User: The target is Proteasome assembly chaperone 1 from Braconidae.

Target sequence: MSGLFGEIVHPSSRAFWNEDDEEDDVGFDDAAKFTLEWSQDIPKKFNTLIVAETHLIVDFVKDYVLNTSENICNIKLSGSKNPSGIFKINDDLYVCTVSADVDLTVAGDFVESIHDVLMKTDNIIALTCNHISQLKTSVESLEPSFMRSLSTKKVSDIQKKFSPALKQPNIVSGVSAGVVAYSEAMNLSATLNVLYLDGFEFDSETIQPLINIFEKLIKIKLTKFTTKKTNFNKGNLYM

Starting nanobody, numbered sequentially: EVQLVESGGGVVQPGGSLRLSCVASRIIDDSSFMAWYRQTPGNQRDWLATILSGSFKFYADSVKGRFTVSRDNAKNTVYLQMNSLRPEDTALYYCRDIFTGYWGQGTLVTVSS

Structure prediction before any mutation:
């Protein structure tokens, strides 16, 4: 089989590598990491799917977008207690929340587990955040937070220009990056939006670029956002 | 501007192997999303494989299990290991920097007896 002596892979022997390369082991693989549990018939089309990753983004989505929306799929990671989920907001809009239990070691497996959902989606919008210190730029920004984006070729010009592009040499990773890379390869419309901020919680100024995505790009109304600065909150639960 | 140069193409018999290389004129690191494509006569370029940061890789169904993408950042090089080659793998092979959109000039692979 390929990859015996011809493979010079010295830095890692992690199972993650093997799972990305070994789709022909259907009959033996008991290491399936993600199980999708649909609570209704799988939609034939998703129109717009938001993929929300990181505690801060997921908490925002839970508080201001999901509200009482129907959970239509639990995405369970084997050995983990906190599932990811897919929620129906309306006939045209669905939200996938990525559990904090999905780390970099299984991010590729997560993307693979939802690939059918991605293929049924007309417009994919991935949302994540990073600390402002991780942005490599020659221009200092005085804004308390800002959005940068990466779009696949199929994304409309209007959506591509909604936020400034993220330029080399910046690194993106995780489920949101994997979704966009997968979508480019499969000729799907997907945009990664990275919110950069200096902090562990939103306030009325730092949340605004995220509100703009929902209200001005996606065009849904949010409940008026009320944020409070919190000291030593359970940041990992919110971030 | 990034220049990408593919090499390693050639003529090989069915069932044989080849390793393609893509060398960039600028430093490639984990922030670079690199992919391999191929083009057969009279057709558009088909995506084959993509490599992201670290170990995150994915492949087109047509090449899964036979092709492996890898990267050596110290050499500014991305590789495509092609095994169990078939006549239908005959094509011009390109690498691409996905986010910048740059393509290489391609390297020809011919699989024939």
């Amino acid at each position: 089989m390929s990859g015996l002596f011809g493979e010079i892979v010295h830095p890692s022997s992690r199972a993650f590598w093997n799972e990305d390369d070994e789709e022909d082991d259907v009959g033996f693989d008991d290491a399936a990491k993600f199980t999708l549990e649909w609570s209704q018939d799988i939609p034939k089309k998703f129109n717009t799917l938001i993929v929300a990753e990181t505690h801060l983004i997921v908490d925002f989505v839970k508080d201001y977008v999901l509200n009482t929306s129907e959970n239509i799929c639990n995405i369970k990671l084997s050995g983990s207690k906190n599932p990811s989920g897919i929620f129906k907001i309306n006939d045209d809009l669905y939200v996938c929340t990525v559990s904090a239990d999905v780390d970099l070691t299984v991010a590729g497996d997560f993307v693979e587990s939802i690939h059918d959902v991605l293929m049924k989606t007309d417009n994919i919008i991935a949302l994540t955040c990073n600390h402002i210190s991780q942005l490599k730029t020659s221009v200092e920004s005085l804004e308390p937070s800002f959005m940068r984006s990466l779009s696949t070729k199929k994304v409309s010009d209007i959506q591509k220009k909604f936020s400034p592009a993220l330029k080399q040499p910046n690194i993106v990773s995780g489920v949101s990056a994997g979704v966009v890379a997968y979508s480019e390869a499969m000729n799907l419309s997907a945009t990664l939006n990275v919110l950069y901020l200096d902090g562990f919680e939103f306030d009325s100024e730092t949340i605004q670029p995220l509100i703009n995505i929902f209200e001005k790009l996606i065009k849904i109304k949010l409940t008026k956002f009320t944020t409070k600065k919190t000291n030593f909150n359970k940041g990992n639960l919110y971030m | 501007e990034v220049q990408l140069v593919e090499s390693g193409g050639g003529v090989v018999q069915p069932g044989g192997s080849l390793r393609l290389s893509c060398v960039a004129s600028r430093i490639i690191d984990d922030s670079s999303f690199m992919a391999w494509y191929r083009q057969t006569p009279g057709n558009q370029r088909d995506w084959l494989a993509t490599i992201l940061s670290g170990s995150f890789k994915f492949y087109a169904d047509s090449v899964k299990g036979r092709f492996t993408v890898s990267r050596d950042n110290a050499k500014n090089t991305v590789y495509l290991q092609m095994n169990s080659l078939r006549p239908e793998d005959t094509a011009l092979y390109y690498c691409r920097d996905i986010f910048t959109g740059y393509w290489g000039q391609g390297t020809l692979v011919t699989v024939s007896s």

Advisor: All structures and binding outcomes here are computed predictions, and none is a measurement.

User: What does F58H do in the binder's CDR2?

Advisor: Predicted binding is reduced. Phe58 rests against the target's Tyr182 and Ala185, whereas with histidine the binder finds no reliable placement. A smaller, more polar ring probably suits this hydrophobic patch less well. The starting design remains the reference, the best so far.

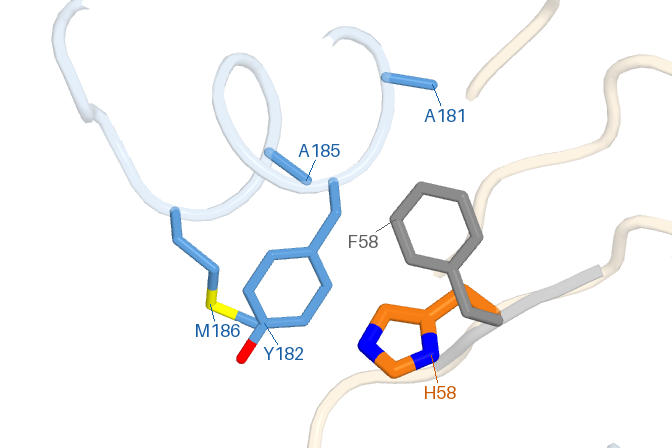
F58H overlaid on the earlier pose near Tyr182 and Ala185, with the old side chain gray, the new one orange and target residues blue. Each close-up shows one of several predicted models, with close polar atoms joined by dashes; some don't hold up in repeat predictions, and the text doesn't count them.

User: What about S32N+F56L, in CDR1 and CDR2?

Advisor: Predicted affinity is much higher, and this candidate becomes the reference. Ser32 has no stable partner, while Asn32 hydrogen-bonds to the target's Gln168. At position 56, phenylalanine's contact with the target's Gly108 gives way to leucine's with Ala107. The binder also docks differently, and neither substitution can be credited alone.

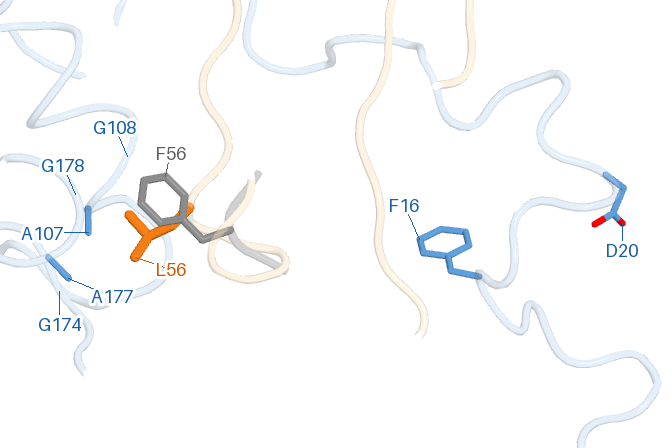
F56L, with the target's Ala107, Gly108, Gly174 and Gly178.

User: And S31N+L52F, in the same loops?

Advisor: Predicted binding is sharply reduced, so the reference stands. Ser31 lies against the target's Pro169 and Ile171, and Leu52 against its Ala177, but the candidate cannot be placed with confidence. Both replacements are bulkier and may crowd the interface, though their effects cannot be separated here.

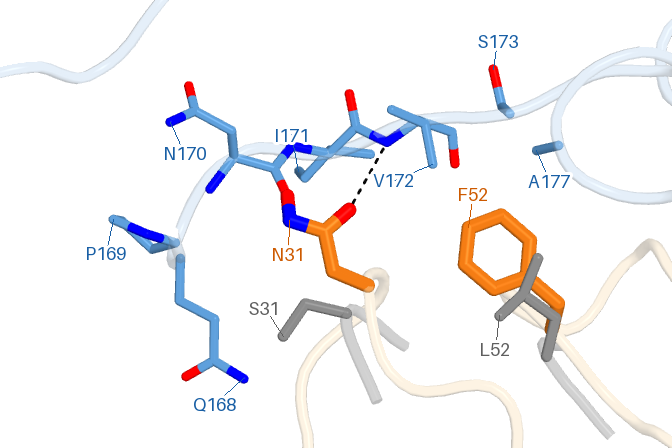
S31N+L52F, with the target's Gln168 to Ser173 and Ala177.

User: How does I98M fare in CDR3?

Advisor: It gives lower predicted affinity and is dropped. Either side chain touches the target's Glu184, but the pose shifts, and the binder's Phe99 leaves the target's Val180 for Gln168. Branched isoleucine may hold the loop in a way that better preserves its neighbor's hydrophobic contact.

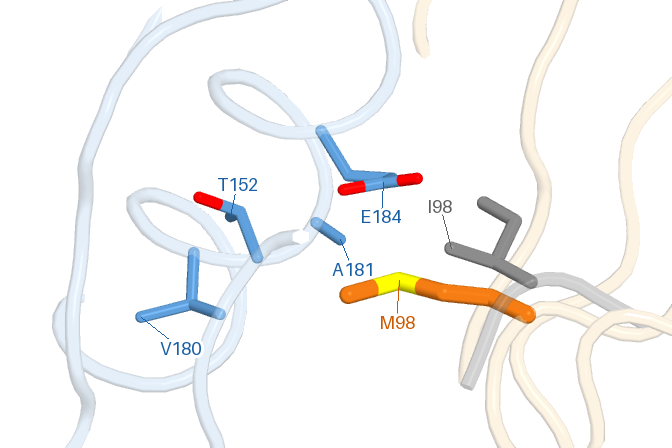
I98M near the target's Val180, Ala181 and Glu184, with the old binder overlaid on the new pose.

User: What happens with L56M in CDR2?

Advisor: Predicted binding is greatly improved, making this the new reference. Leu56 contacts the target's Ala107, and Met56 extends that to Gly108, Gly174 and Gly178. Glycines leave the backbone exposed, and a long, flexible, nonpolar chain can plausibly settle along such a surface. As the pose adjusts, the binder's Ser53 also gains a hydrogen bond to the backbone of the target's Val172.

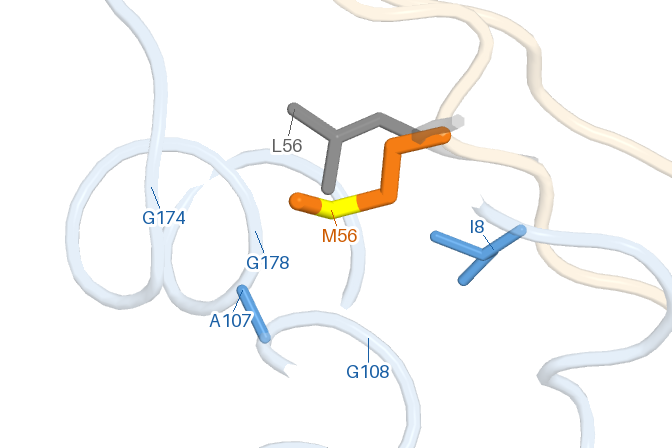
L56M among the target's Ala107, Gly108, Gly174 and Gly178, with the old binder overlaid on the new pose.

User: What does F33G do in CDR1?

Advisor: Predicted affinity is lower. Phe33 nestles among the target's Leu150, Val172, Ala177 and Ala181, and glycine keeps no lasting contact. The binder shifts, and its Ser31 loses the target's Pro169 while hydrogen-bonding to the Asn170 backbone. That and other new contacts apparently cannot make up for the uncovered hydrophobic patch. Phe33 stays.

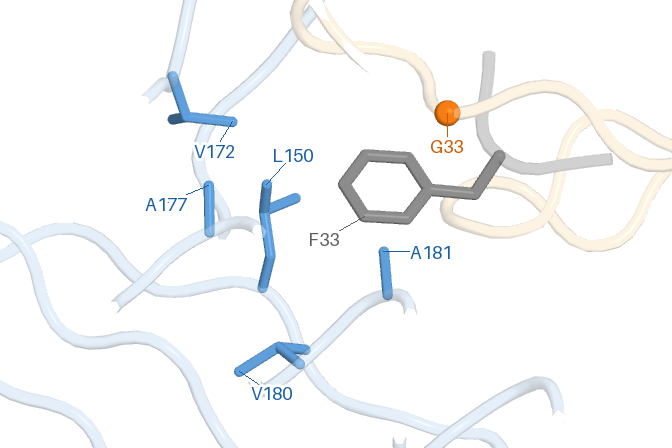
F33G, with the target's Leu150, Val172, Ala177, Val180 and Ala181.

User: What about I98R in CDR3?

Advisor: This candidate has much lower predicted affinity and is set aside. Arginine retains isoleucine's contact with the target's Glu184, forms a salt bridge to it and hydrogen-bonds to the target's Ser151 backbone. Meanwhile the pose moves, and the binder's Asp30 loses the target's Ile171. The contacts do not readily explain so large a drop. As with methionine, a longer chain may fit poorly here.

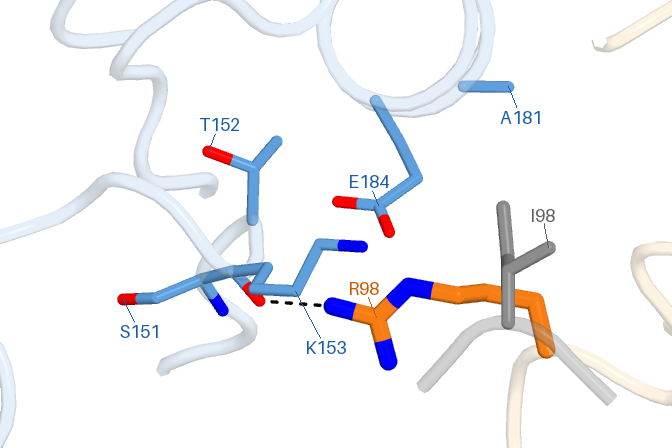
I98R, with the target's Ser151, Lys153, Ala181 and Glu184.

User: And F58Y in CDR2?

Advisor: Predicted binding is strongly reduced, so Phe58 is kept. In the reference it touches the target's Gly108, Val111, Gly178 and Tyr182. Tyrosine, in a shifted pose, trades Tyr182 for Glu112. Its hydroxyl shows no hydrogen bond to the target, so the cost may come from crowding or from burying an unpaired polar group.

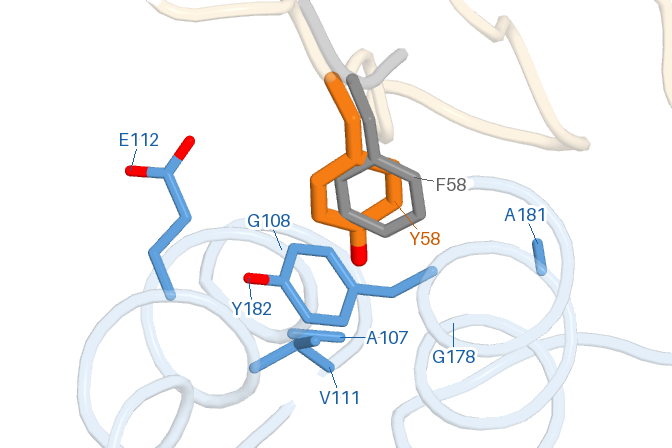
F58Y, with the target's Gly108, Val111, Glu112, Gly178 and Tyr182.

User: How does T100Y fare in CDR3?

Advisor: Predicted affinity is higher, and the reference now takes on Tyr100. Threonine only grazes the target's Gln168, whereas tyrosine lies against it and hydrogen-bonds to the backbone of Leu166 and Gln168. Its reach and polar tip seem well matched to this target loop. The accompanying shift may help too: the binder's Ile98 meets the target's Ala181, and its Arg96 moves away from the target's like-charged Lys153.

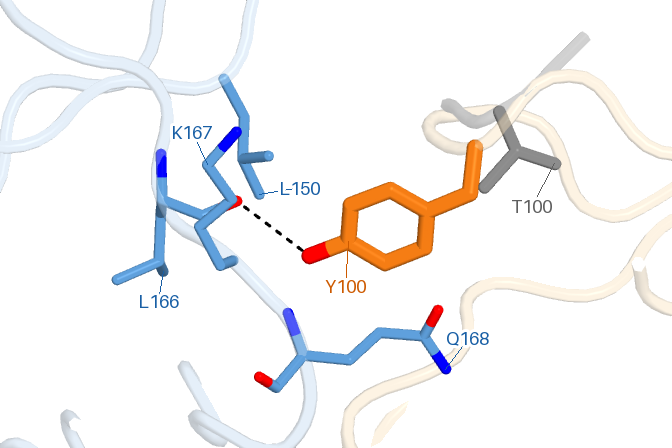
T100Y, with the target's Leu150, Leu166, Lys167 and Gln168.

User: What happens with M56F in CDR2?

Advisor: Predicted affinity is far lower, and Met56 is retained. Phenylalanine touches the same target residues, Ala107, Gly108, Gly174 and Gly178, but the binder adopts a different pose. The contacts alone do not account for the loss, though a rigid ring may be unable to follow this surface as methionine does.

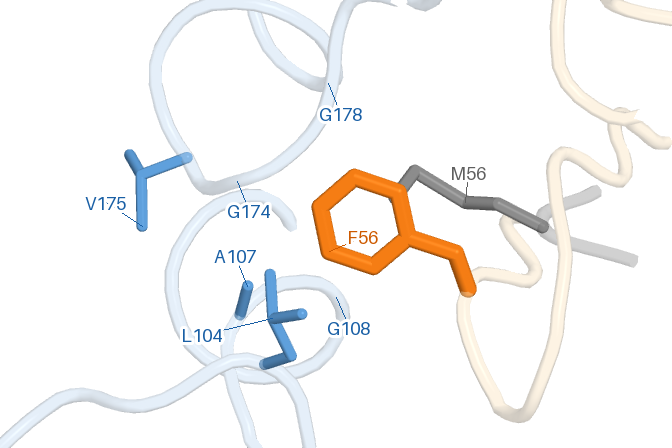
M56F, with the target's Ala107, Gly108, Gly174 and Gly178.

User: And M56S at the same position?

Advisor: There is a large reduction in predicted binding, so the reference holds. Serine gives up methionine's broad contact and merely brushes the target's Leu104 and Gly174. The binder shifts, gaining a backbone hydrogen bond between its Tyr59 and the target's Glu112, but its Leu52 and Ile98 lose the target's Ala181, and its Phe58 loses Val111. Serine is probably too short and polar for this site.

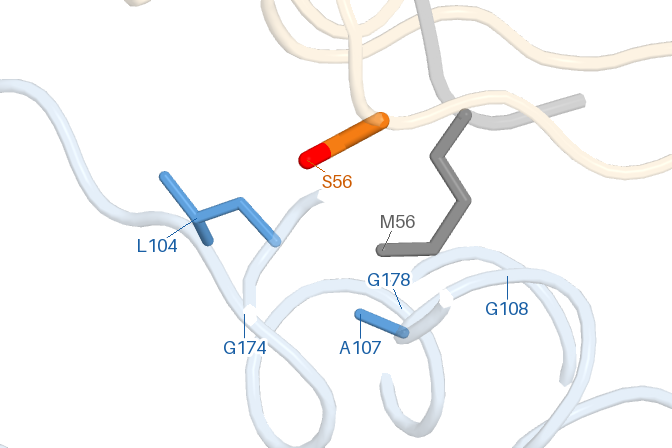
M56S, with the target's Leu104, Ala107, Gly108 and Gly174.

User: What does L52F do on its own in CDR2?

Advisor: Predicted binding is reduced. Leu52 touches the target's Ala177 and Ala181, and phenylalanine adds Gly178. Although other contacts also form as the pose shifts, the binder's Met56 loses the target's Gly108, Gly174 and Gly178. The larger ring seems to displace a valuable neighbor, which may also have mattered in S31N+L52F. Leu52 stays.

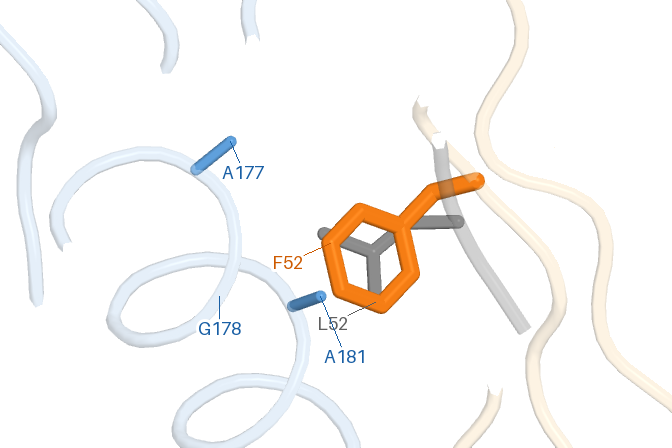
L52F, with the target's Ala177, Gly178 and Ala181.

User: What about F58M in CDR2?

Advisor: Lower affinity is predicted, leaving the reference as it is. Methionine keeps phenylalanine's contacts with the target's Gly108, Val111, Gly178 and Tyr182, and exchanges Glu112 for Ala181. The shifted binder gains hydrogen bonds elsewhere, but its Phe33 loses the target's Leu150 and its Met56 loses Gly178. Together with histidine and tyrosine, this suggests that the site prefers a ring that is entirely nonpolar.

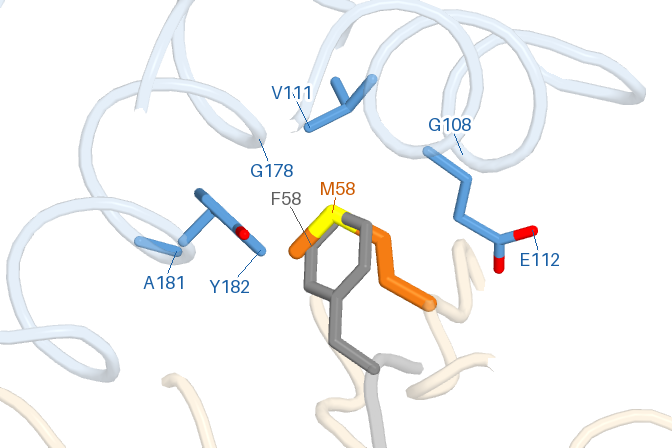
F58M, with the target's Gly108, Val111, Glu112, Ala181 and Tyr182.

User: How does S53N fare in CDR2?

Advisor: Predicted binding is essentially unchanged, and the reference keeps Ser53. Serine hydrogen-bonds to the backbone of the target's Val172, while asparagine has no consistent partner. With the shift in pose, the binder's Phe99 gains the target's Ala181 and its Phe33 loses Leu150. The hydrogen bond appears dispensable, or its loss is offset.

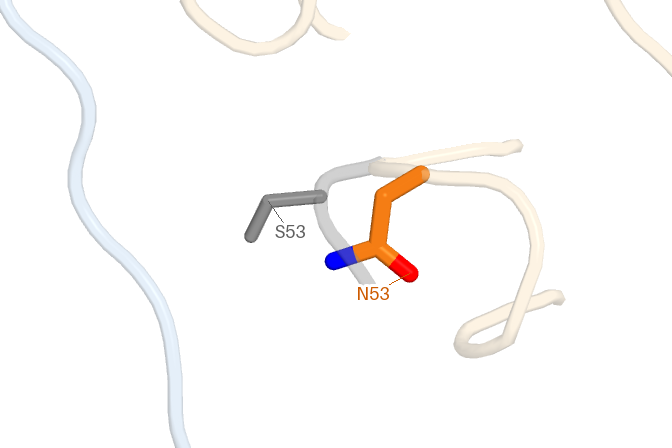
S53N, with the old binder overlaid on the new pose and no target residue near enough to draw.

User: Which design comes out best overall?

Advisor: The one carrying S32N+F56M+T100Y relative to the start, with position 56 reaching methionine by way of leucine. Its predicted affinity is much higher than the starting design's, and its interface is modelled with confidence.

Final sequence: EVQLVESGGGVVQPGGSLRLSCVASRIIDDSNFMAWYRQTPGNQRDWLATILSGSMKFYADSVKGRFTVSRDNAKNTVYLQMNSLRPEDTALYYCRDIFYGYWGQGTLVTVSS

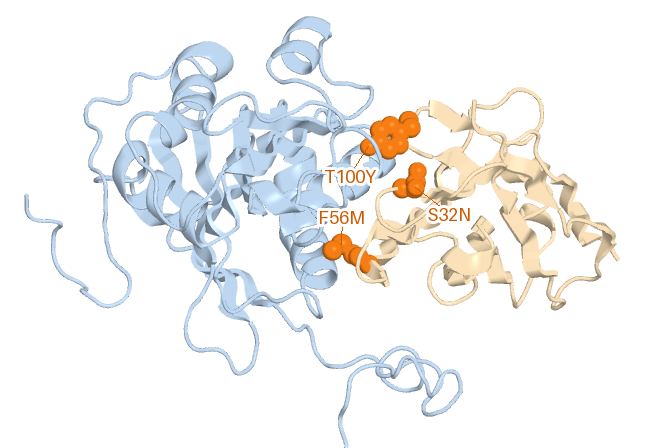
The final complex, with the target pale blue, the binder pale orange and side chains that differ from the start as orange spheres.

User: What does this target want from a binder?

Advisor: The predictions favor closely fitted nonpolar side chains over the target's helical surface, which is rich in glycine and alanine. On the binder, that means flexible Met56 along the target's Ala107, Gly108, Gly174 and Gly178, and the Phe58 ring against its Val111 and Tyr182. Binder Phe33 covers the target's Leu150, Val172, Ala177 and Ala181, while medium-sized, branched Leu52 and Ile98 flank that Ala181. Binder Tyr100 supplies a long aromatic side chain that hydrogen-bonds to the target's Leu166 and Gln168 backbone.

The final model also pairs binder Lys64 and Arg96 with the target's Glu112 and Glu184, and sets binder Trp47 and Phe99 against hydrophobic target residues, though none of these positions is varied. Binder Asn32 has no persistent contact in that model, so its value is uncertain, and position 53 tolerates serine or asparagine.

The predictions argue against removing the binder's ring at 33, enlarging 52, placing a ring or a short polar residue at 56, adding polarity or losing the ring at 58, and lengthening 98. An added salt bridge or hydrogen bond does not by itself improve predicted binding, and the fit of the surrounding side chains appears to matter more.